User: The target is a DUF6894 domain-containing protein from Sphingomonas, possibly just one domain of it: MPRFDIHIDDGELTGSGVGCTFPDMDAAVAATVHAASLKAEERALCGHRAQRLVCEVLEHGTKNRRHFDVVLRASIP

The starting binder is a nanobody: QVQLVESGGGLVQAGGSLRLSCAASESLFSFGDVGWFRQAPGPEREFVATINWASDFVYYRNSVKGRFTISRDNAKNTVYLQMNNMKPEDTAVYYCAAARRPAIRYAELYNYWGQGTQVTVSS

Here is the predicted structure of the unmutated complex.
Amino acid sequence: MPRFDIHIDDGELTGSGVGCTFPDMDAAVAATVHAASLKAEERALCGHRAQRLVCEVLEHGTKNRRHFDVVLRASIP
Amino acid sequence: QVQLVESGGGLVQAGGSLRLSCAASESLFSFGDVGWFRQAPGPEREFVATINWASDFVYYRNSVKGRFTISRDNAKNTVYLQMNNMKPEDTAVYYCAAARRPAIRYAELYNYWGQGTQVTVSS
Repeated sequence: MPRFDIHIDDGELTGSGVGCTFPDMDAAVAATVHAASLKAEERALCGHRAQRLVCEVLEHGTKNRRHFDVVLRASIP
Repeated sequence: QVQLVESGGGLVQAGGSLRLSCAASESLFSFGDVGWFRQAPGPEREFVATINWASDFVYYRNSVKGRFTISRDNAKNTVYLQMNNMKPEDTAVYYCAAARRPAIRYAELYNYWGQGTQVTVSS
């Protein structure tokens, strides 16, 4: 299975997974979105209600990459 | 009781490298996060880097990303911080810390702390 590097940047810290194995780029992106969502939950517990996480997924041995944002906004009545 | 012992600090010229080590008194396999914080003269202990022991996912403060590398050696129960291209602003006391759950940047979630090792970067 192909290997990927994943980066999630919240503006202060960057989390990275190097050499992660996924069936394809779409699976790697979905896992990155999931990881970013878990990170956003942690930040929400610390009072952050609007968050933008800049994500990058790079496939080893190719030029394939995805660069995208995960945006979380909580509306609490 | 987990004991953490840092070593490898010292004086280095700007642009130079140092490698810090943090030896644990027991296996780190049961910890969530192990990593490094630093305190320069001033009020706050600053997050530097952590590694999640179960997943091997690493986190870096953006100001050190690309220059510092956190790694581990399970056989030696040791976590390392390789610091390259060091700058005067990296001068601080560096602390090793461990948490039994994911903690990342939140120092208050770390249950075990080392004594600290001084790192000084001269221009």

Where does it sit on the target?

Expert: It lies along target residues E12 to G17 and reaches a helix carrying K39, E42, R43 and C46. Binder V58, Y60 and N62 make backbone hydrogen bonds with target S16, T14 and E12 respectively, while CDR3 meets the helix. Numbering is sequential along each chain and follows no antibody scheme. All structures and outcomes here come from comparing computed models, not from measurement.

User: For the first round, does Y106R make the binder stick better?

Expert: No, predicted binding stays roughly where it was. Y106, in CDR3, rests against E42 and C46 on the target helix. Arginine finds no lasting partner, even with acidic E42 nearby. Losing the ring's contacts costs little, which suggests they contribute little. The starting design remains the incumbent, the best so far.

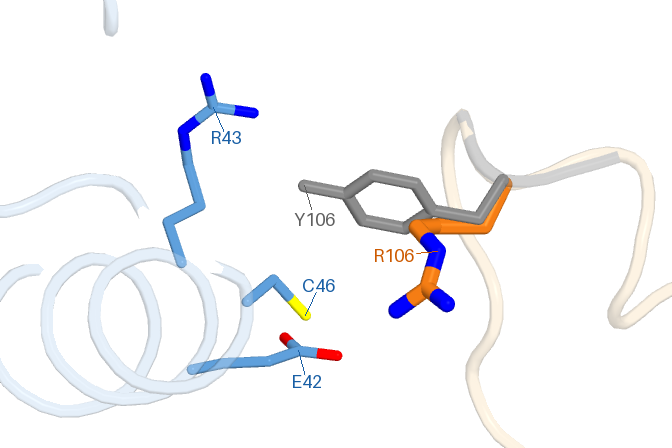
Y106R near target E42, R43 and C46, with the old side chain gray, the new one orange and target residues blue. The close-ups each come from a single predicted structure, whose polar contacts are dashed; some don't hold up in repeat predictions, and the text doesn't count them.

User: Would one expect Y59R to bind less well than the incumbent?

Expert: Yes, weaker binding is predicted. Y59, in CDR2, lies against target G15. With arginine there, the prediction settles on no reliable arrangement, so the new contacts cannot be read. Glycine leaves the strand's backbone exposed, and a flat ring may cover that surface better than a flexible, charged chain. The substitution is dropped.

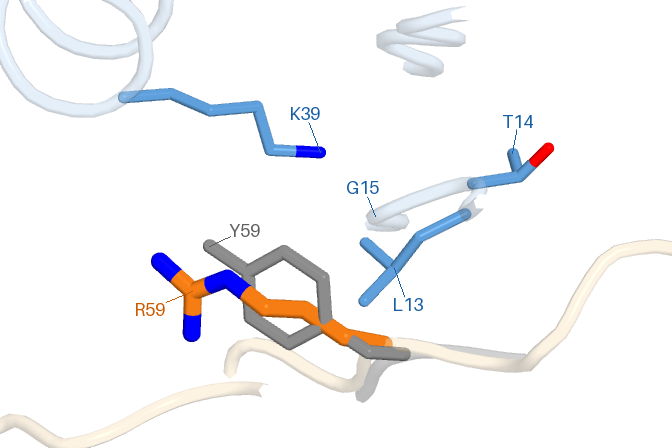
Y59R with target L13, T14, G15 and K39.

User: Tell me whether Y59W gains or loses affinity.

Expert: It gains a great deal of predicted affinity. Where tyrosine meets only target G15, tryptophan spreads across I8, L13, T14, G15 and K39. Its larger double ring appears to bridge the target's strands and helix, burying nonpolar surface. Elsewhere, binder N62 adds a hydrogen bond to the backbone of target E12, and binder I104 comes against target K39. The Y59W design becomes the incumbent.

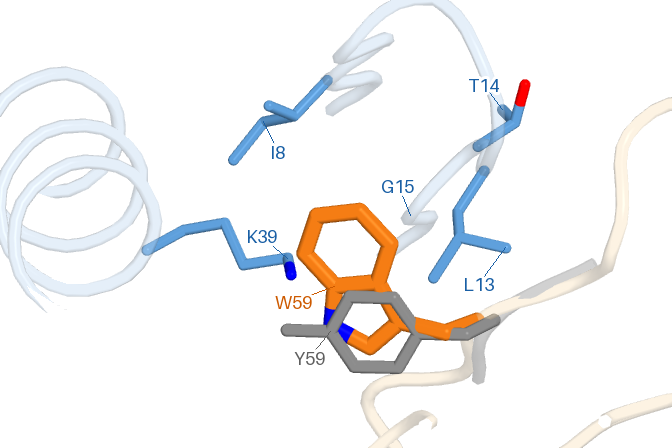
Y59W with target I8, L13, T14, G15 and K39.

User: If R105W is made next, would you call the result a stronger or weaker binder?

Expert: Weaker, by the prediction. R105, in CDR3, touches target L13 and forms salt bridges with D10 and E12, though it sits near the target's positive K39 and R43. Tryptophan trades those bridges for packing against target I8, L13, G15 and K39, a patch binder W59 already covers in the incumbent. Binder V58 also loses its packing with target S16, and binder N62 its hydrogen bond to target D9, so another bulky ring may unsettle the fit. The incumbent stands.

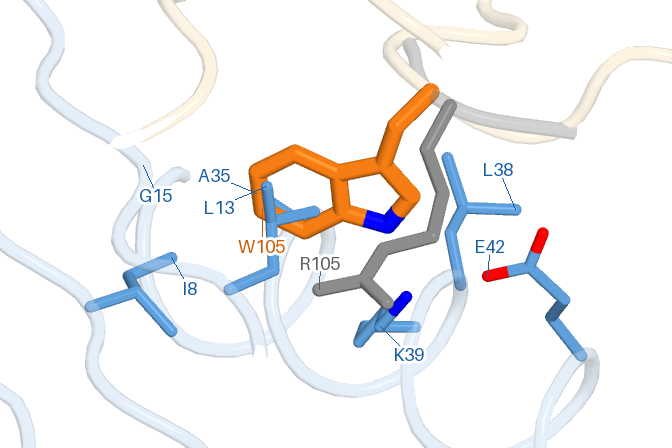
R105W, with the old binder laid onto the new pose, near target I8, L13, G15 and K39.

User: In which direction does F57D push binding?

Expert: Steeply downward in the model. F57, in CDR2, covers target I6, G15, S16 and G17. Aspartate only grazes S16 and G17, and binder K65 loses its hydrogen bond to target T14. A short, charged group is probably a poor cover for this uncharged surface, which offers little to repay the loss of its surrounding water. F57 is kept.

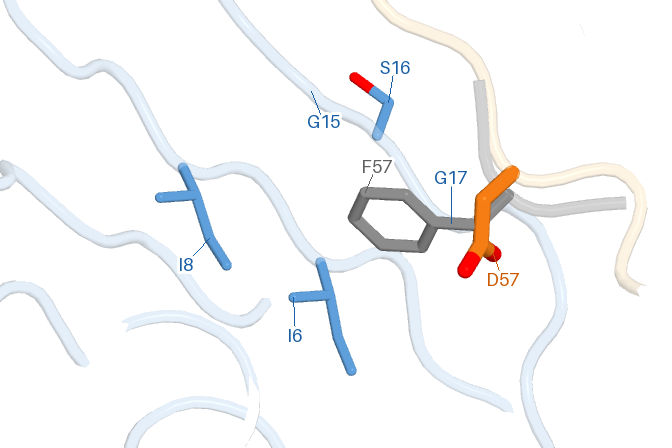
F57D with target I6, I8, G15, S16 and G17.

User: Does R105D make the binder stick better?

Expert: Yes, it improves predicted binding. Aspartate gives up arginine's salt bridges with target D10 and E12, keeps the contact with L13 and pairs with K39. Turning repulsion from the target's K39 and R43 into attraction to K39 seems to outweigh both the lost bridges and the new like charge near target E42. R105D joins Y59W in the incumbent.

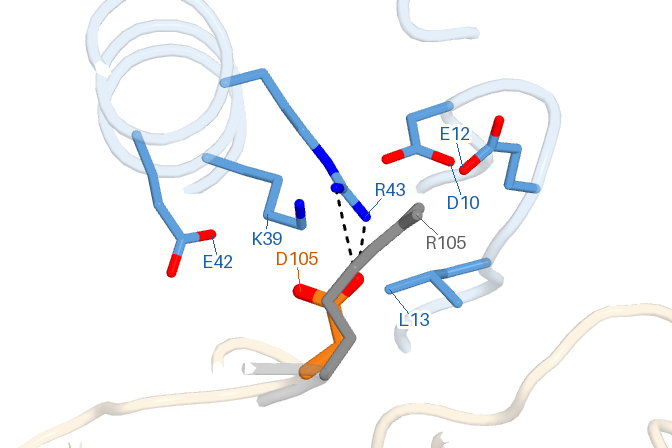
R105D with target D10, E12, L13, K39, E42 and R43.

User: Should F57N be expected to bind less well than this incumbent?

Expert: Yes, weaker binding is expected. Phenylalanine's broad contact with target I6 and G15 through G17 gives way to glancing touches on S16, G17 and C20. Asparagine is neutral, so charge alone is unlikely to explain the earlier aspartate result. Both substitutions point to a need for the ring's nonpolar bulk, and F57 stays.

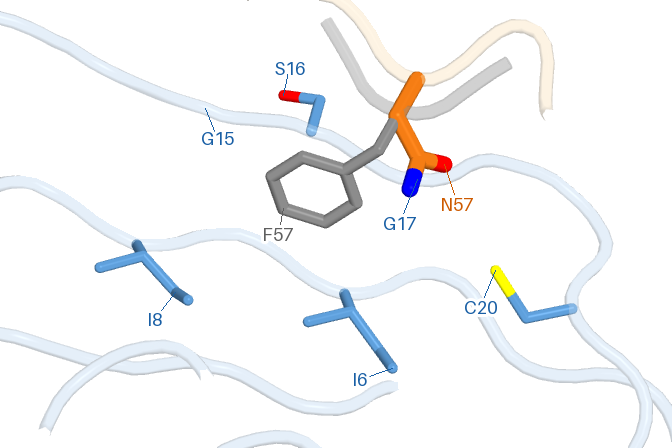
F57N with target I6, I8, G15, S16, G17 and C20.

User: Does E108Q gain or lose affinity?

Expert: Neither; computed affinity is essentially unchanged. Binder E108 is in CDR3 but makes no persistent contact with the target, and neither does glutamine. Its charge apparently matters little, and the substitution is not carried forward.

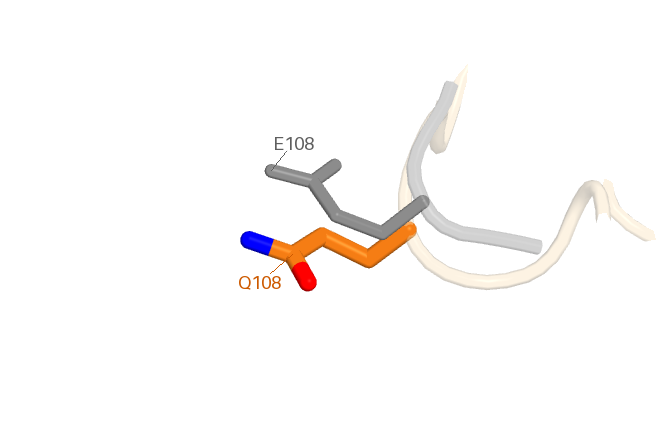
E108Q, with no target residue close enough to be drawn.

User: With W59F, would you call the binder stronger or weaker?

Expert: Much weaker, as modelled. Phenylalanine keeps the contact with target G15 but loses tryptophan's contacts with I8, L13, T14 and K39. Being aromatic is apparently not enough, perhaps because a single ring cannot span the distance from strand to helix. The incumbent keeps W59.

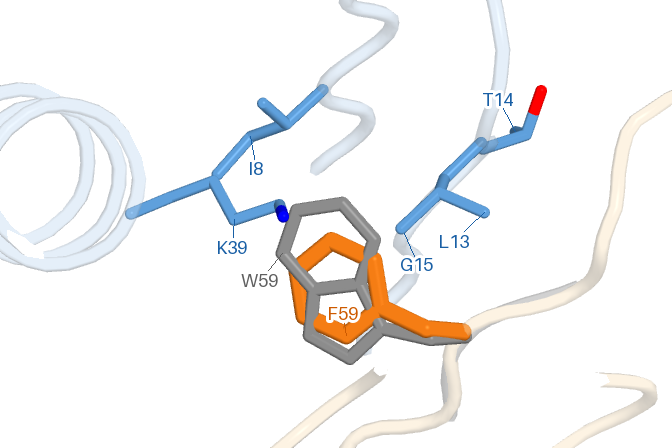
W59F with target I8, L13, T14, G15 and K39.

User: Which way does W59S push binding?

Expert: Sharply downward, according to the prediction. The serine variant has no dependable placement on the target, so its contacts are uncertain. So small a polar side chain would presumably leave empty the space tryptophan fills between target I8, L13 and K39. It is set aside.

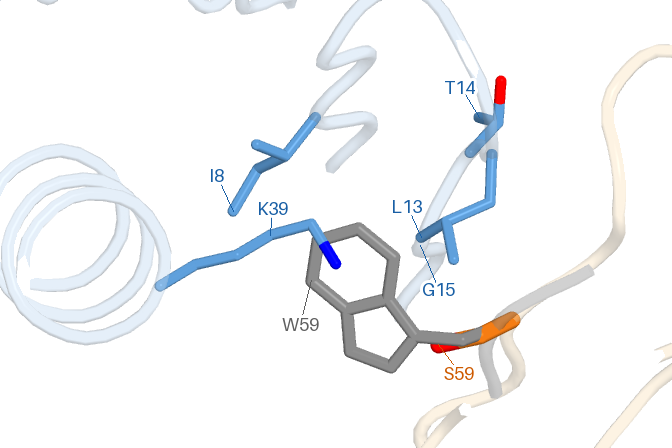
W59S with target I8, L13, T14, G15 and K39.

User: Does W59Y, restoring the original residue, make the binder stick better?

Expert: No, it makes predicted binding far worse. Tyrosine now touches target L13, T14 and G15 but misses I8 and K39, and binder D105 ends up near the like charge of target E12. Tryptophan is thus favored over tyrosine with either arginine or aspartate at binder position 105, probably for its greater reach, and it stays.

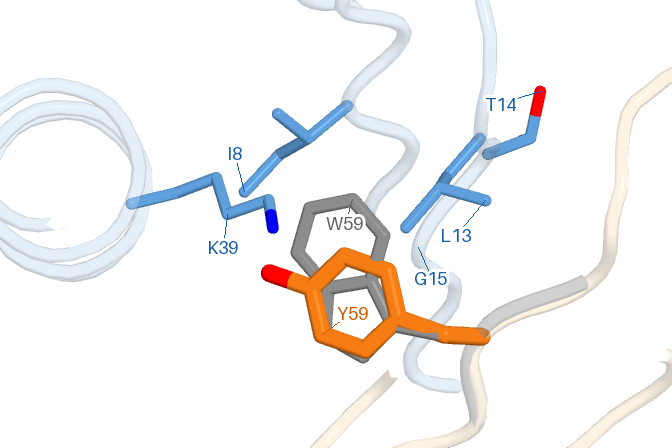
W59Y with target I8, L13, T14, G15 and K39.

User: Is the D105Y variant expected to bind less well than the incumbent?

Expert: Yes, much weaker binding is predicted. Tyrosine lies against target L13, K39 and R43 and hydrogen bonds to R43, while binder F57 gains contact with target I8. However, aspartate's salt bridge with target K39 is gone. That charge pair appears to be worth more than the added packing, so D105 remains.

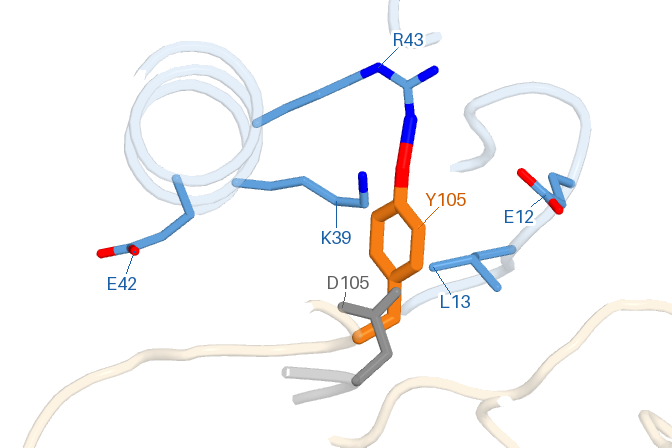
D105Y with target E12, L13, K39, E42 and R43.

User: Tell me whether Y106K gains or loses affinity.

Expert: Neither; predicted affinity is about the same. In this incumbent Y106 touches target C46. Lysine lies against target E42 instead, without forming a salt bridge, and binder F57 loses contact with target I6. Together with the arginine round, this suggests a tolerant position where positive charge brings no benefit. Y106 is retained.

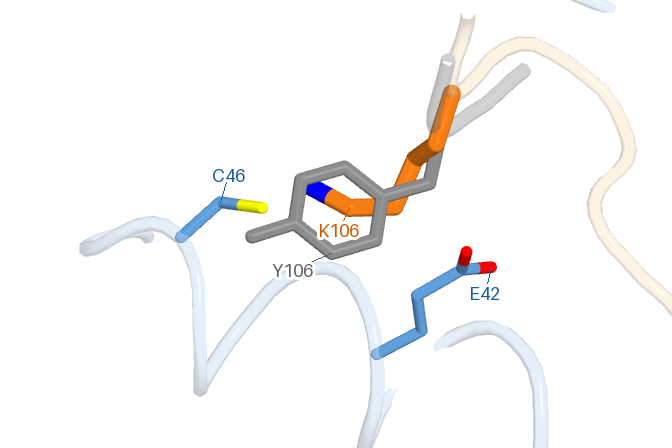
Y106K with target E42 and C46.

User: If G32A is made, is the result a stronger or weaker binder?

Expert: Stronger, in the prediction. Neither glycine nor alanine at this CDR1 position keeps in contact with the target, so the effect looks indirect. Binder F57 now reaches target I8, and binder I104 gains packing and a backbone hydrogen bond with target E42. Alanine restricts the backbone more than glycine does and adds a methyl group, either of which might steady the neighboring loops. G32A enters the incumbent alongside Y59W and R105D.

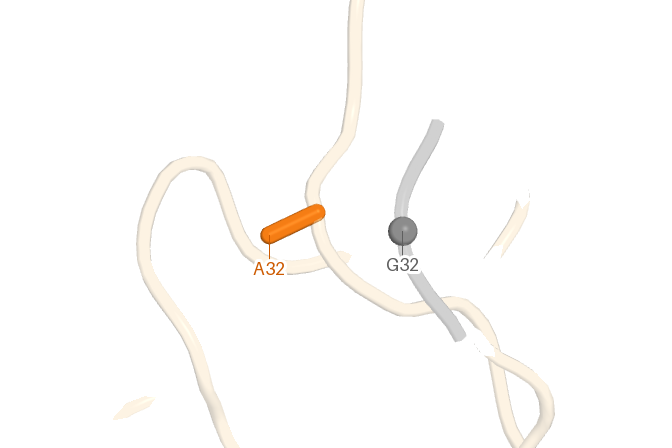
G32A, with no target residue close enough to be drawn.

User: In which direction does E108Q push binding on this new incumbent?

Expert: Nowhere; modelled binding stays put. As before, neither glutamate nor glutamine holds a contact with the target. The adjustments that come with G32A seem to give this side chain no new role, and E108 stays.

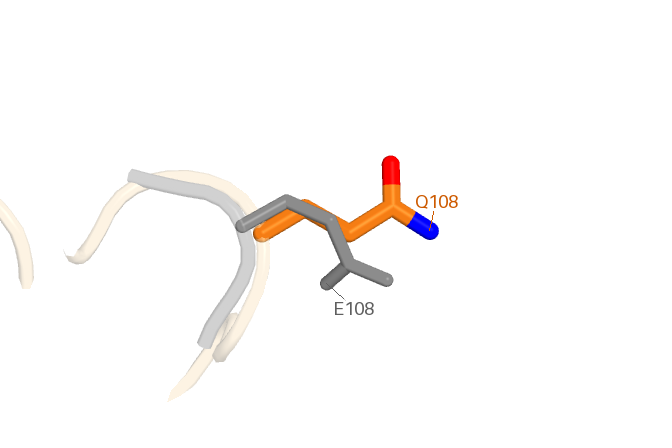
E108Q in the design carrying A32, with no target residue close enough to be drawn.

User: Does F29L make the binder stick better?

Expert: No, it makes predicted binding worse. This CDR1 residue has no stable target contact as either phenylalanine or leucine. Yet binder F57 loses target I8, binder N62 loses a hydrogen bond to the backbone of target E12, and binder I104 loses its backbone hydrogen bond with target E42. The ring may support the binding loops from within the nanobody. F29 is kept.

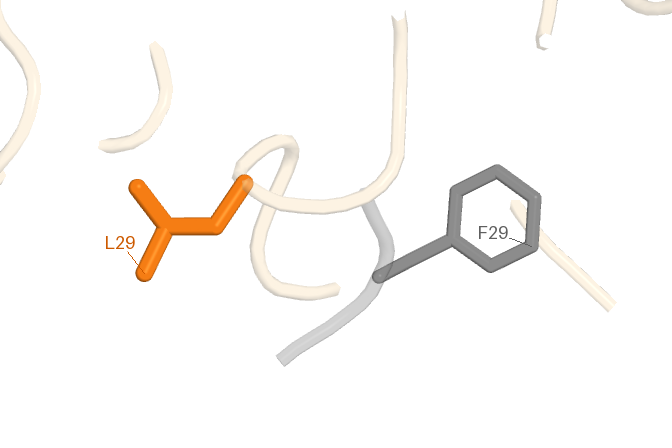
F29L, with the old binder laid onto the new pose and no target residue close enough to be drawn.

User: Would you expect D105T to bind less well than the incumbent?

Expert: Yes, far weaker binding is expected. Threonine keeps the contact with target L13 and the backbone hydrogen bond with E42. It also touches target K39 and hydrogen bonds to K39 and E42, but cannot form aspartate's salt bridge. Nearby, binder I104 gains target L38 while losing its backbone hydrogen bond with E42, and binder L109 parts from target E42. As with tyrosine, neutral hydrogen bonds seem a poor replacement for the charge pair. D105 stays.

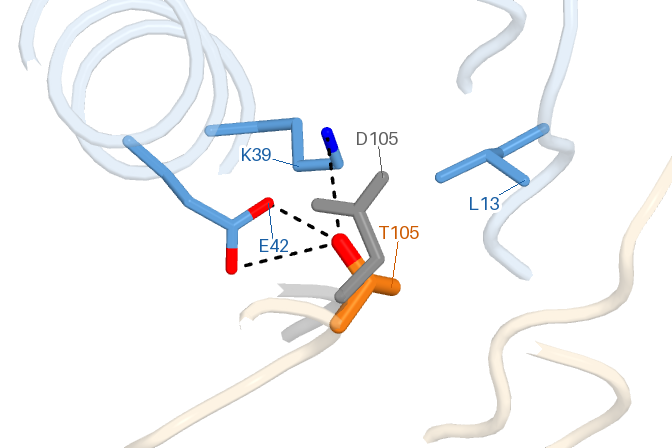
D105T with target L13, K39 and E42.

User: Does N111D gain or lose affinity?

Expert: Neither; computed affinity is comparable. At this position near the end of CDR3, neither asparagine nor aspartate engages the target steadily. The added negative charge has no partner on the target, which probably explains the lack of effect. The incumbent is unchanged.

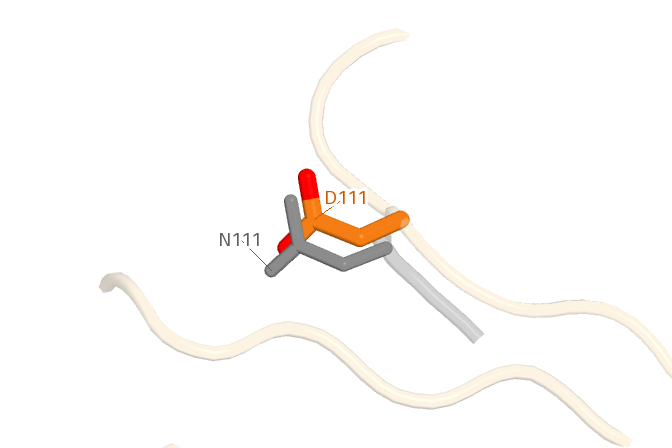
N111D, with no target residue close enough to be drawn.

User: Which design comes out best overall?

Expert: The one carrying G32A, Y59W and R105D. It is predicted to bind far better than the starting nanobody, and its interface is modelled with confidence.

Its sequence is: QVQLVESGGGLVQAGGSLRLSCAASESLFSFADVGWFRQAPGPEREFVATINWASDFVWYRNSVKGRFTISRDNAKNTVYLQMNNMKPEDTAVYYCAAARRPAIDYAELYNYWGQGTQVTVSS

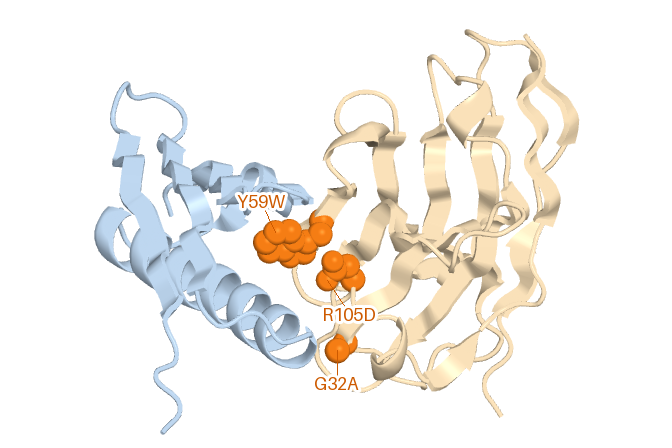
The whole final complex, with the target pale blue, the binder pale orange and the side chains that differ from the start as orange spheres.

User: What does this target want from a binder?

Expert: The predictions favor a binder that pairs its backbone with the target's exposed strand and covers the adjoining surface with large rings. Binder V58, Y60 and N62 supply the pairing, with F47 against target L13 and K65 bonded to target T14, though no round tests these residues. Binder position 59 favors tryptophan, which reaches from target I8 and L13 to K39. Position 57 favors phenylalanine over short polar residues, covering target I6, I8 and G15 through G17.

At the helix, the predictions favor aspartate at binder position 105, paired with target K39, while binder I104, Y106 and L109 gather around target E42. Behind the interface they favor alanine at binder position 32 and phenylalanine at 29, probably as support for the loops. The substitutions tried at binder positions 106, 108 and 111 make little difference.

The changes to avoid, on these predictions, are anything smaller than tryptophan at 59, short polar side chains at 57, leucine at 29, and trading the negative charge at 105 for a positive or neutral residue, even one that adds contacts.